Reshaping an antibody against a DUF2007 protein

The starting design was an antibody Fv modelled against a DUF2007 domain-containing protein from Cytophagales, with both variable domains touching the target. Structures and binding effects described here were predicted by computer, and none was measured.

The target sequence: MGNWVTVFKEKDRMRAELLKNELENNNIETVILDKVDHNYPVLGIVEIKVLESQKTLAEQIINDFRIDD

The starting Fv: VH: QVQLVQSGAEVKKPGSSVKVSCKASGYISTKTLINWVRQAPGQGLEWMGEILLSSGGAYYNEKFKAKATITADKSTSTAYMELSSLRSEDTAVYYCARNSLRHSLLLAYWGQGTTVTVSS VL: DIQMTQSPSSLSASVGDRVTITCRASQDIENSLNWYQQKPGKAPKLLIYYTKWLQSGVPSRFSGSGSGTDFTFTISSLQPEDIATYFCQQFDDFLWTFGGGTKVEIK

Modelled complex:
Amino acid sequence: MGNWVTVFKEKDRMRAELLKNELENNNIETVILDKVDHNYPVLGIVEIKVLESQKTLAEQIINDFRIDD
Amino acid sequence: QVQLVQSGAEVKKPGSSVKVSCKASGYISTKTLINWVRQAPGQGLEWMGEILLSSGGAYYNEKFKAKATITADKSTSTAYMELSSLRSEDTAVYYCARNSLRHSLLLAYWGQGTTVTVSS
Amino acid sequence: DIQMTQSPSSLSASVGDRVTITCRASQDIENSLNWYQQKPGKAPKLLIYYTKWLQSGVPSRFSGSGSGTDFTFTISSLQPEDIATYFCQQFDDFLWTFGGGTKVEIK
């Protein structure tokens, strides 16, 4: 019923799964879509999707999760 | 700590080739991608392609597929880009850039650029 | 290919002015857009990723907004060190493309 929107993209499926777990720990239902291009090397593009109604909360969690490098 | 150091400037005649290097240092993983970006004088940026250092698998912008060959030497953490059949319009600064350690779609680290000048 | 149309191509403003740059994608890219700053003779520097998130160490006077096809980059109070060319870049698909750039100068 609700629209699924992309809130983050990643080439590393394992890192996408970690972010999915963080979103779900905050009661945000999360779906991973793995885009495949047969001409592309090992790393694809993985999309993290949530319901549009939870987009803003998801984005806040993603921003807090962004401890990088 | 993460650094990309590129080879020095090159002046080439039309019809020749050039090979630019990009040595990555700091944390290197099996997921490290090196990207190549071109900037002609006074122009914007064009993404040319990327290579996964661990496998040497490369993916090209179709526009540059006949011009550029992207390779890697895993043992030295170095990516290379060879430009063939150089023409005056290949004069540009060529940058290498690598993805963020946590966000693979962000070009967070850039080399200093390599100026390639093609003139008769 | 996803074309990125950036405007204006150049602008001049006074120190303290609010500066706004726009970027339009030829198709819906959701929020898959980065902004870079490039000072003369230097490599681009990532300022904003995923439309609106500031890269570490980037001053808060920089911001981004938008979604779908229309995106805005703002400098709330222009400083002398902000003289640079600014580029948007989409990462919605495997082929990344940049906007044509906006050169920002001080009057």

Numbering runs sequentially along each chain, without an antibody scheme. Antibody residues are marked VH or VL, and unmarked residues belong to the target.

CDR-H3 lay along the target's F8 to K11 stretch and reached its tail, R66 to D69. CDR-H2 and CDR-L3 met the loop around Y40, CDR-H1 touched D12 and L43, and CDR-L2 rested against helix residues E59 and N63. This design was the first baseline. Each candidate was built on the current baseline and replaced it only if predicted to be better.

With VH Y59L and VL W53N, predicted binding suffered. VH Y59 had hydrogen-bonded to D37 and lain against N39, Y40 and P41, while VL W53 had covered E59 and N63. Leucine cannot make that bond and asparagine covers less surface, but the candidate had no reliable pose, so neither explanation could be checked.

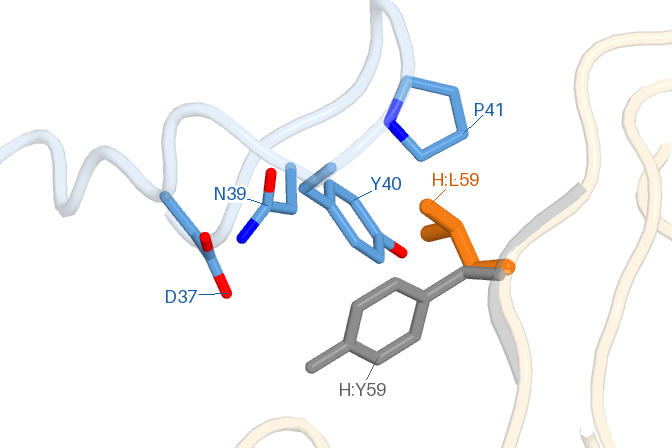
VH Y59L overlaid on the baseline pose near D37, N39, Y40 and P41, with the old side chain gray, the new one orange and target residues blue. The close-ups each come from a single predicted structure, whose polar contacts are dashed; some don't hold up in repeat predictions, and the text doesn't count them.

Following VH R102W, the modelled complex was far more stable. The arginine in this CDR-H3 position had made backbone-mediated hydrogen bonds with I67 and D69. Tryptophan instead packed against F8, R66 and I67, and its backbone bonded to R15. A broad ring probably suited this largely nonpolar patch. VL Q55 also gained a bond to D69, and the candidate became the baseline.

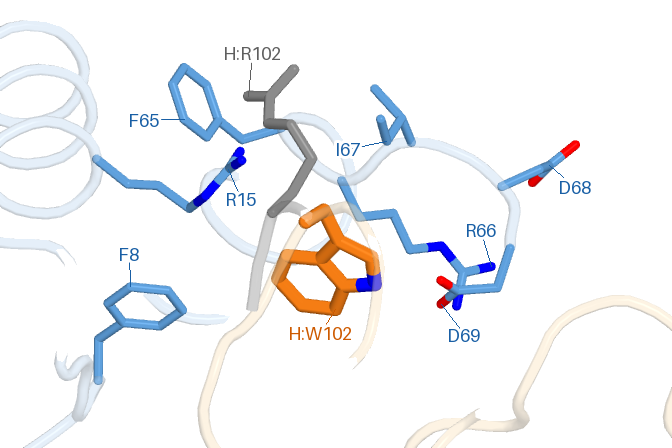
VH R102W among F8, R15, R66, I67 and D69.

By the model's reckoning, VH L101Y bound more weakly than the baseline. Leucine's backbone had bonded to both R15 and D69, whereas tyrosine kept only the D69 bond and leaned on that residue. VH W102 lost I67 and VH A108 lost D69, suggesting that the ring unsettled its neighbours.

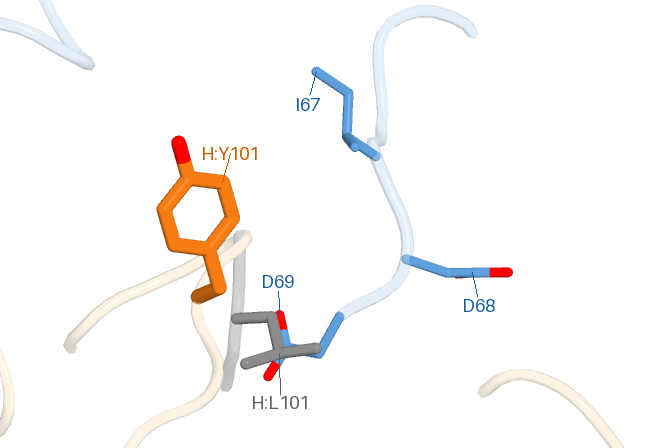
VH L101Y beside I67, D68 and D69.

For VH Y109T with VL Y50F, predicted binding declined. Threonine gave up the tyrosine's hydrogen bond and packing with D69. In CDR-L2, phenylalanine lay against V7, F8 and K9 but lacked the hydroxyl to bond to the K9 backbone. Either lost bond could have mattered.

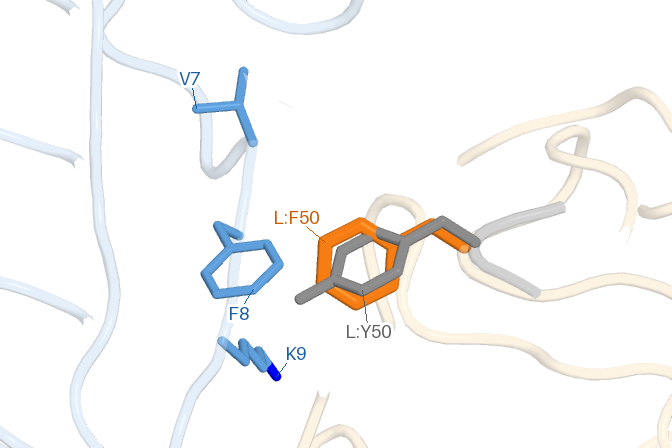
VL Y50F against V7, F8 and K9.

After VH L33F and VL Y49T, the computed complex was about as stable as before. VH L33 had only grazed K11, and the larger phenylalanine reached K11, V42 and L43. The framework threonine, however, lost the tyrosine's bonds to N63 and R66. A gain may have cancelled a loss, and neither change was kept.

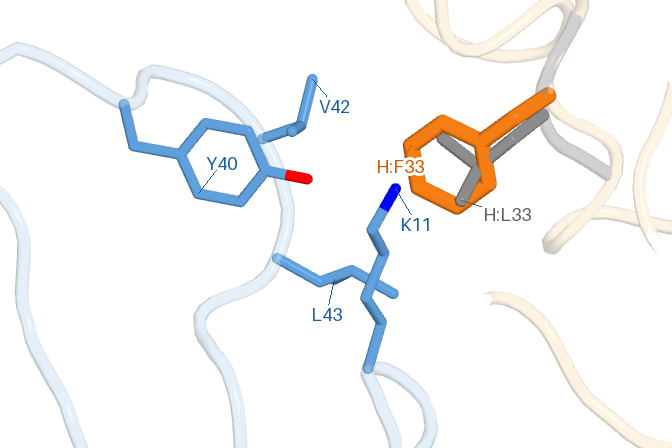
VH L33F near K11, Y40, V42 and L43.

The model judged VH W102P a far weaker binder than the baseline, and found no dependable pose for it. Proline lacks the broad ring that had covered F8, R66 and I67, has no backbone NH and restricts loop shape. Any of these could have disrupted CDR-H3.

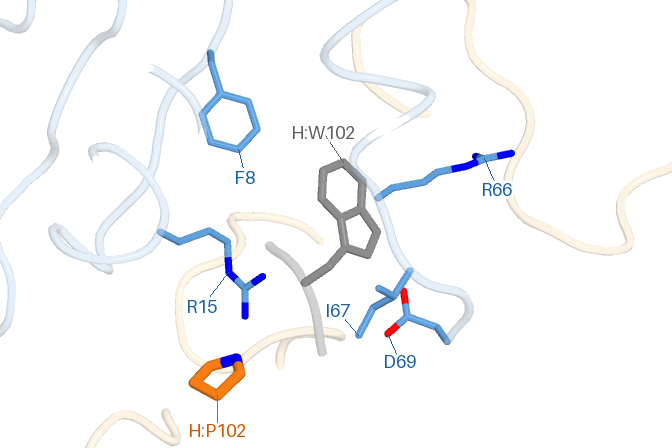
VH W102P overlaid on the baseline pose near F8, R15, R66, I67 and D69.

With VH K31F and VL D92N, predicted binding improved. In CDR-H1, lysine had touched only D12, while phenylalanine spread across K11, D12 and L43. It plausibly suited leucine and the hydrocarbon stem of K11 better than another positive charge did. In CDR-L3, asparagine replaced a salt bridge to K9 with a neutral hydrogen bond and kept the backbone bond. Their separate effects were unknown, and both entered the baseline.

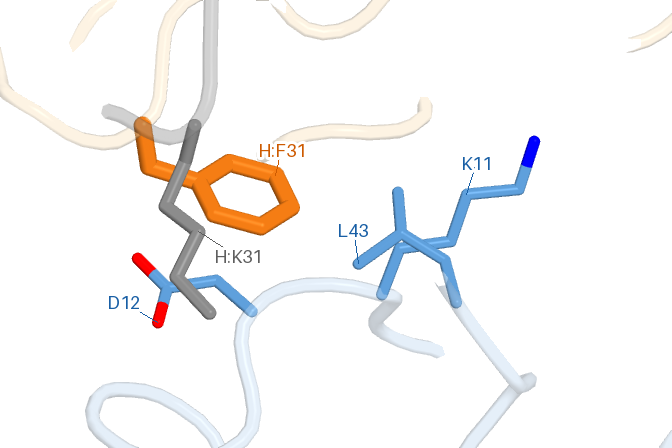
VH K31F against K11, D12 and L43.

Following VH L101K and VH H103N, the modelled complex was roughly equally stable. Lysine reproduced leucine's backbone bonds to R15 and D69 and its contact with I67, perhaps because its long stem could stand in for leucine. Asparagine kept histidine's bond to the K9 backbone but no longer touched F8. The baseline stayed unchanged.

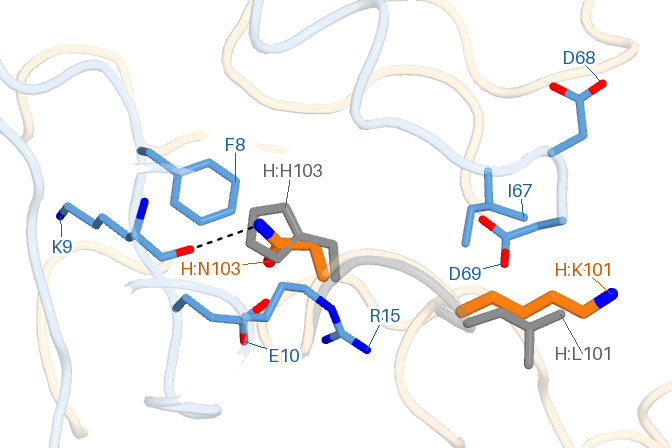
VH L101K and VH H103N near F8, K9, R15, I67 and D69.

The candidate pairing VH H103N with VH L105Q was predicted to bind more strongly than the baseline. Asparagine again left F8 and held the K9 backbone, but now also bonded to E10. Glutamine touched only K9, where leucine had spanned K9 to K11, and VL N92 lost its side-chain bond to K9. Polar amides may have suited this charged stretch, although neither change was tested alone. Both were carried forward.

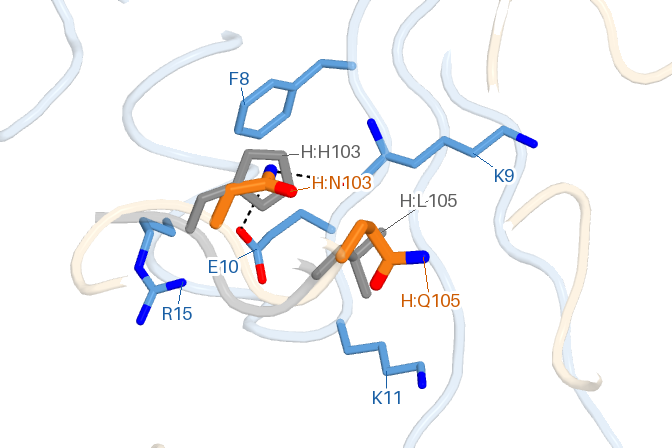
VH H103N and VH L105Q along F8, K9, E10 and K11.

As for VL W53P, predicted binding was essentially unaffected. Tryptophan had rested on E59, whereas proline made no lasting contact, and the neighbouring VL K52 lost its salt bridge to E59. This helix contact therefore seemed dispensable, though the change was not adopted.

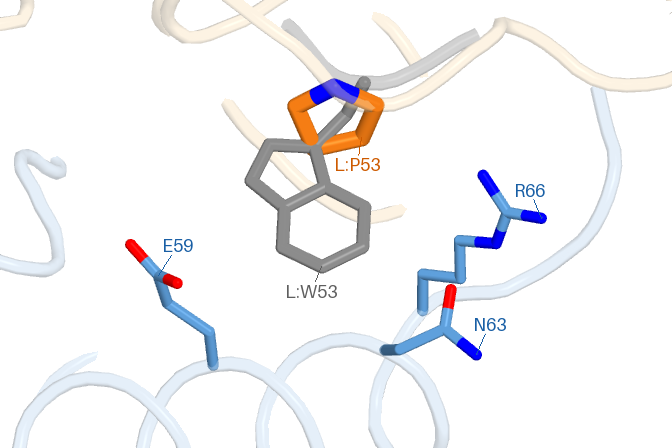
VL W53P near E59, N63 and R66.

After VH L101N and the reversion VH N103H, the computed complex was less stable. VH N101 preserved the backbone bond to D69, but histidine exchanged the bonds to K9 and E10 for packing on F8. That exchange was a plausible cost, as was the loss of contact between VH A108 and D69.

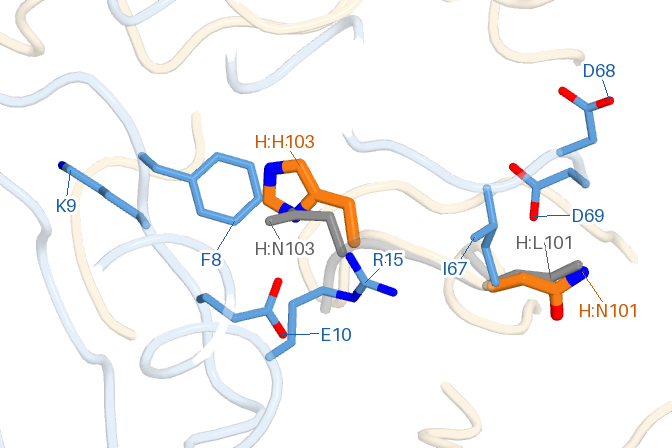
VH L101N and VH N103H near F8, K9, E10 and D69.

In the model, VH L101A was a weaker binder than the baseline. Alanine kept the backbone bond to D69 and even added one to R15, so its own contacts did not explain the decline. As with tyrosine here, VH W102 lost I67 and VH A108 lost D69, hinting that leucine helped position the loop.

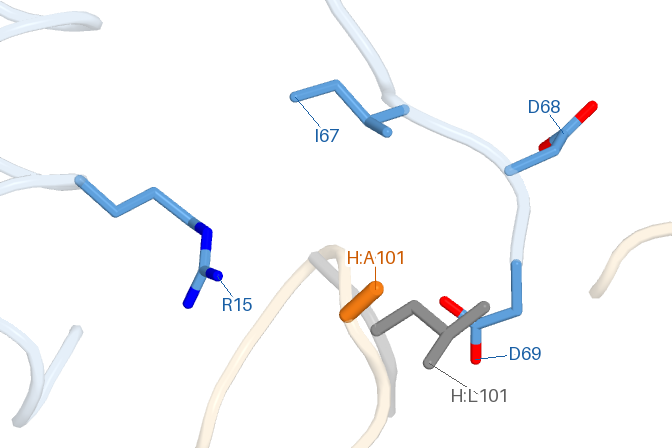
VH L101A near R15, I67, D68 and D69.

With VL F94N, predicted binding weakened. This CDR-L3 phenylalanine had nestled among K35, V36, D37, Y40, G44 and I45. Asparagine touched I45 and bonded to D37, but the new bond apparently could not repay the lost packing.

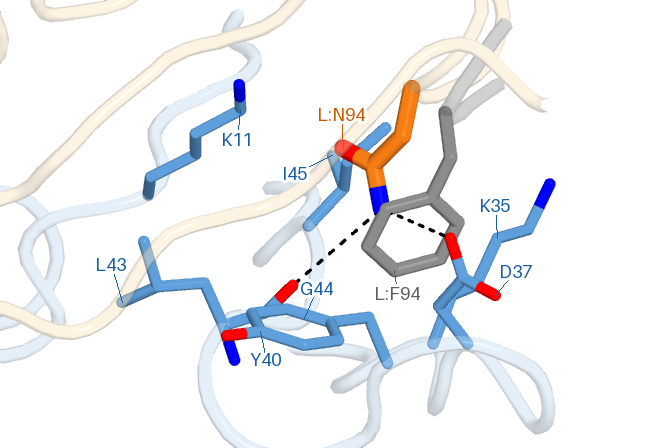
VL F94N among K35, D37, Y40, G44 and I45.

Following VH F31P and VH W102L, the modelled complex was far less stable. Proline kept D12 and L43 but lost K11. Leucine touched R66, I67 and D68 but no longer reached F8. Both changes removed aromatic surface, and their shares of the damage could not be separated.

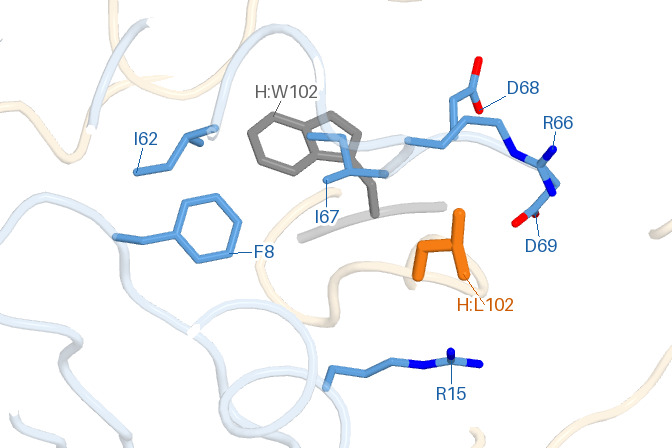
VH W102L near F8, R66, I67 and D68.

By the model's estimate, VL L54V with VL F94Y bound less well than the baseline. VL V54 gained a backbone bond to R66, which leucine had scarcely touched. Tyrosine bonded to N39 and kept D37 and Y40, but left K35, V36, G44 and I45. Its hydroxyl may have drawn the ring out of the niche, though the valine could also have contributed.

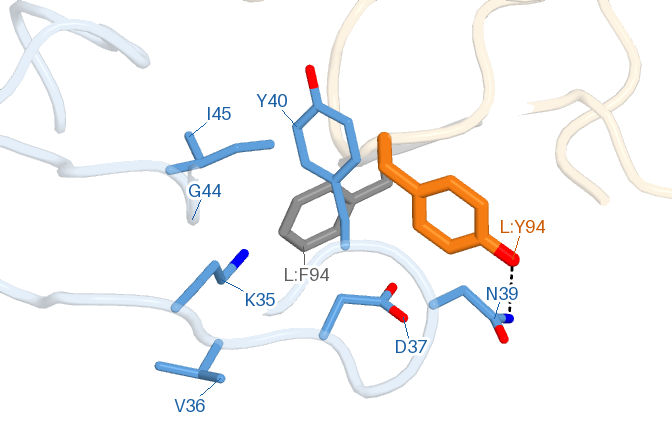
VL F94Y among K35, V36, D37, N39, Y40, G44 and I45.

For VH F31R with VL F94N, predicted binding fell sharply. Arginine formed a salt bridge with D12 but lost K11 and L43, while asparagine again held only D37 and I45. Since VL F94N alone had cost less, the arginine probably added to the loss, despite its charge pairing.

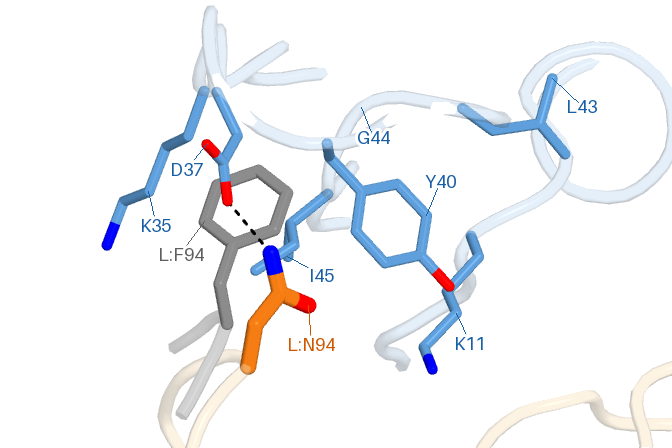
VL F94N near K35, D37, Y40, G44 and I45.

After VH E50S and VL Y50E, the computed complex was much less stable, with no trustworthy pose. VH E50 had formed a salt bridge with K11 and a hydrogen bond with Y40, and the short, neutral serine was unlikely to replace them. VL E50 put a charge where tyrosine had packed on F8 and bonded to the K9 backbone. Either change could have been responsible.

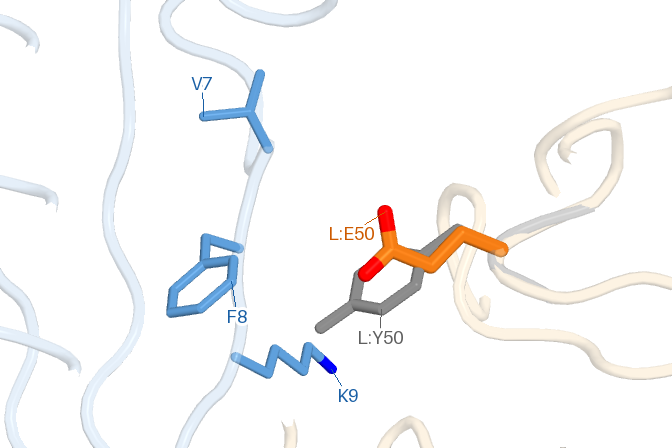
VL Y50E overlaid on the baseline pose near V7, F8 and K9.

The best design overall carried VH K31F, VH R102W, VH H103N, VH L105Q and VL D92N. It was predicted to bind far better than the start, with a confidently modelled interface.

The final Fv: VH: QVQLVQSGAEVKKPGSSVKVSCKASGYISTFTLINWVRQAPGQGLEWMGEILLSSGGAYYNEKFKAKATITADKSTSTAYMELSSLRSEDTAVYYCARNSLWNSQLLAYWGQGTTVTVSS VL: DIQMTQSPSSLSASVGDRVTITCRASQDIENSLNWYQQKPGKAPKLLIYYTKWLQSGVPSRFSGSGSGTDFTFTISSLQPEDIATYFCQQFNDFLWTFGGGTKVEIK

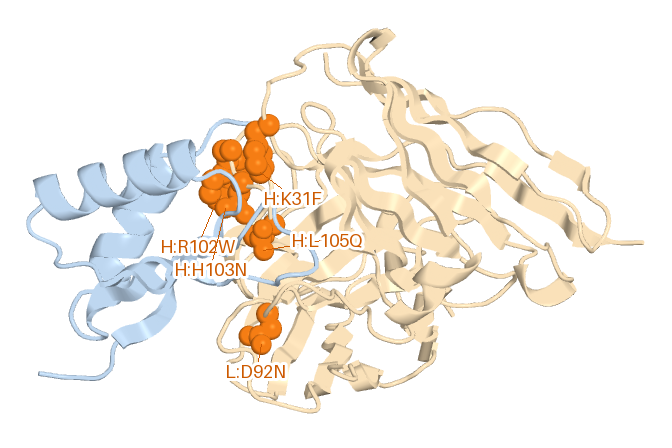
The final complex, with the target pale blue, the antibody pale orange and side chains that differ from the start as orange spheres.

For this target, the predictions favored aromatic side chains at three patches: VH W102 against F8, R66 and I67, VL F94 in the niche running from K35 to I45, and VH F31 over K11, D12 and L43. The first two were supported by single changes, the third only by pairs. Along K9 to K11, the favored design used the polar VH N103, VH S104, VH Q105 and VL N92, with the acidic VH E50 facing K11. It also retained hydrogen-bonding tyrosines, VH Y59, VH Y109 and VL Y50, although these were altered only alongside other changes.

The predictions further favored keeping VH L101, where only lysine appeared tolerated, while VL W53 seemed replaceable. They argued against proline at VH 102, against short or bulky aromatic side chains at VH 101, and against trading broad ring packing for a lone hydrogen bond or salt bridge.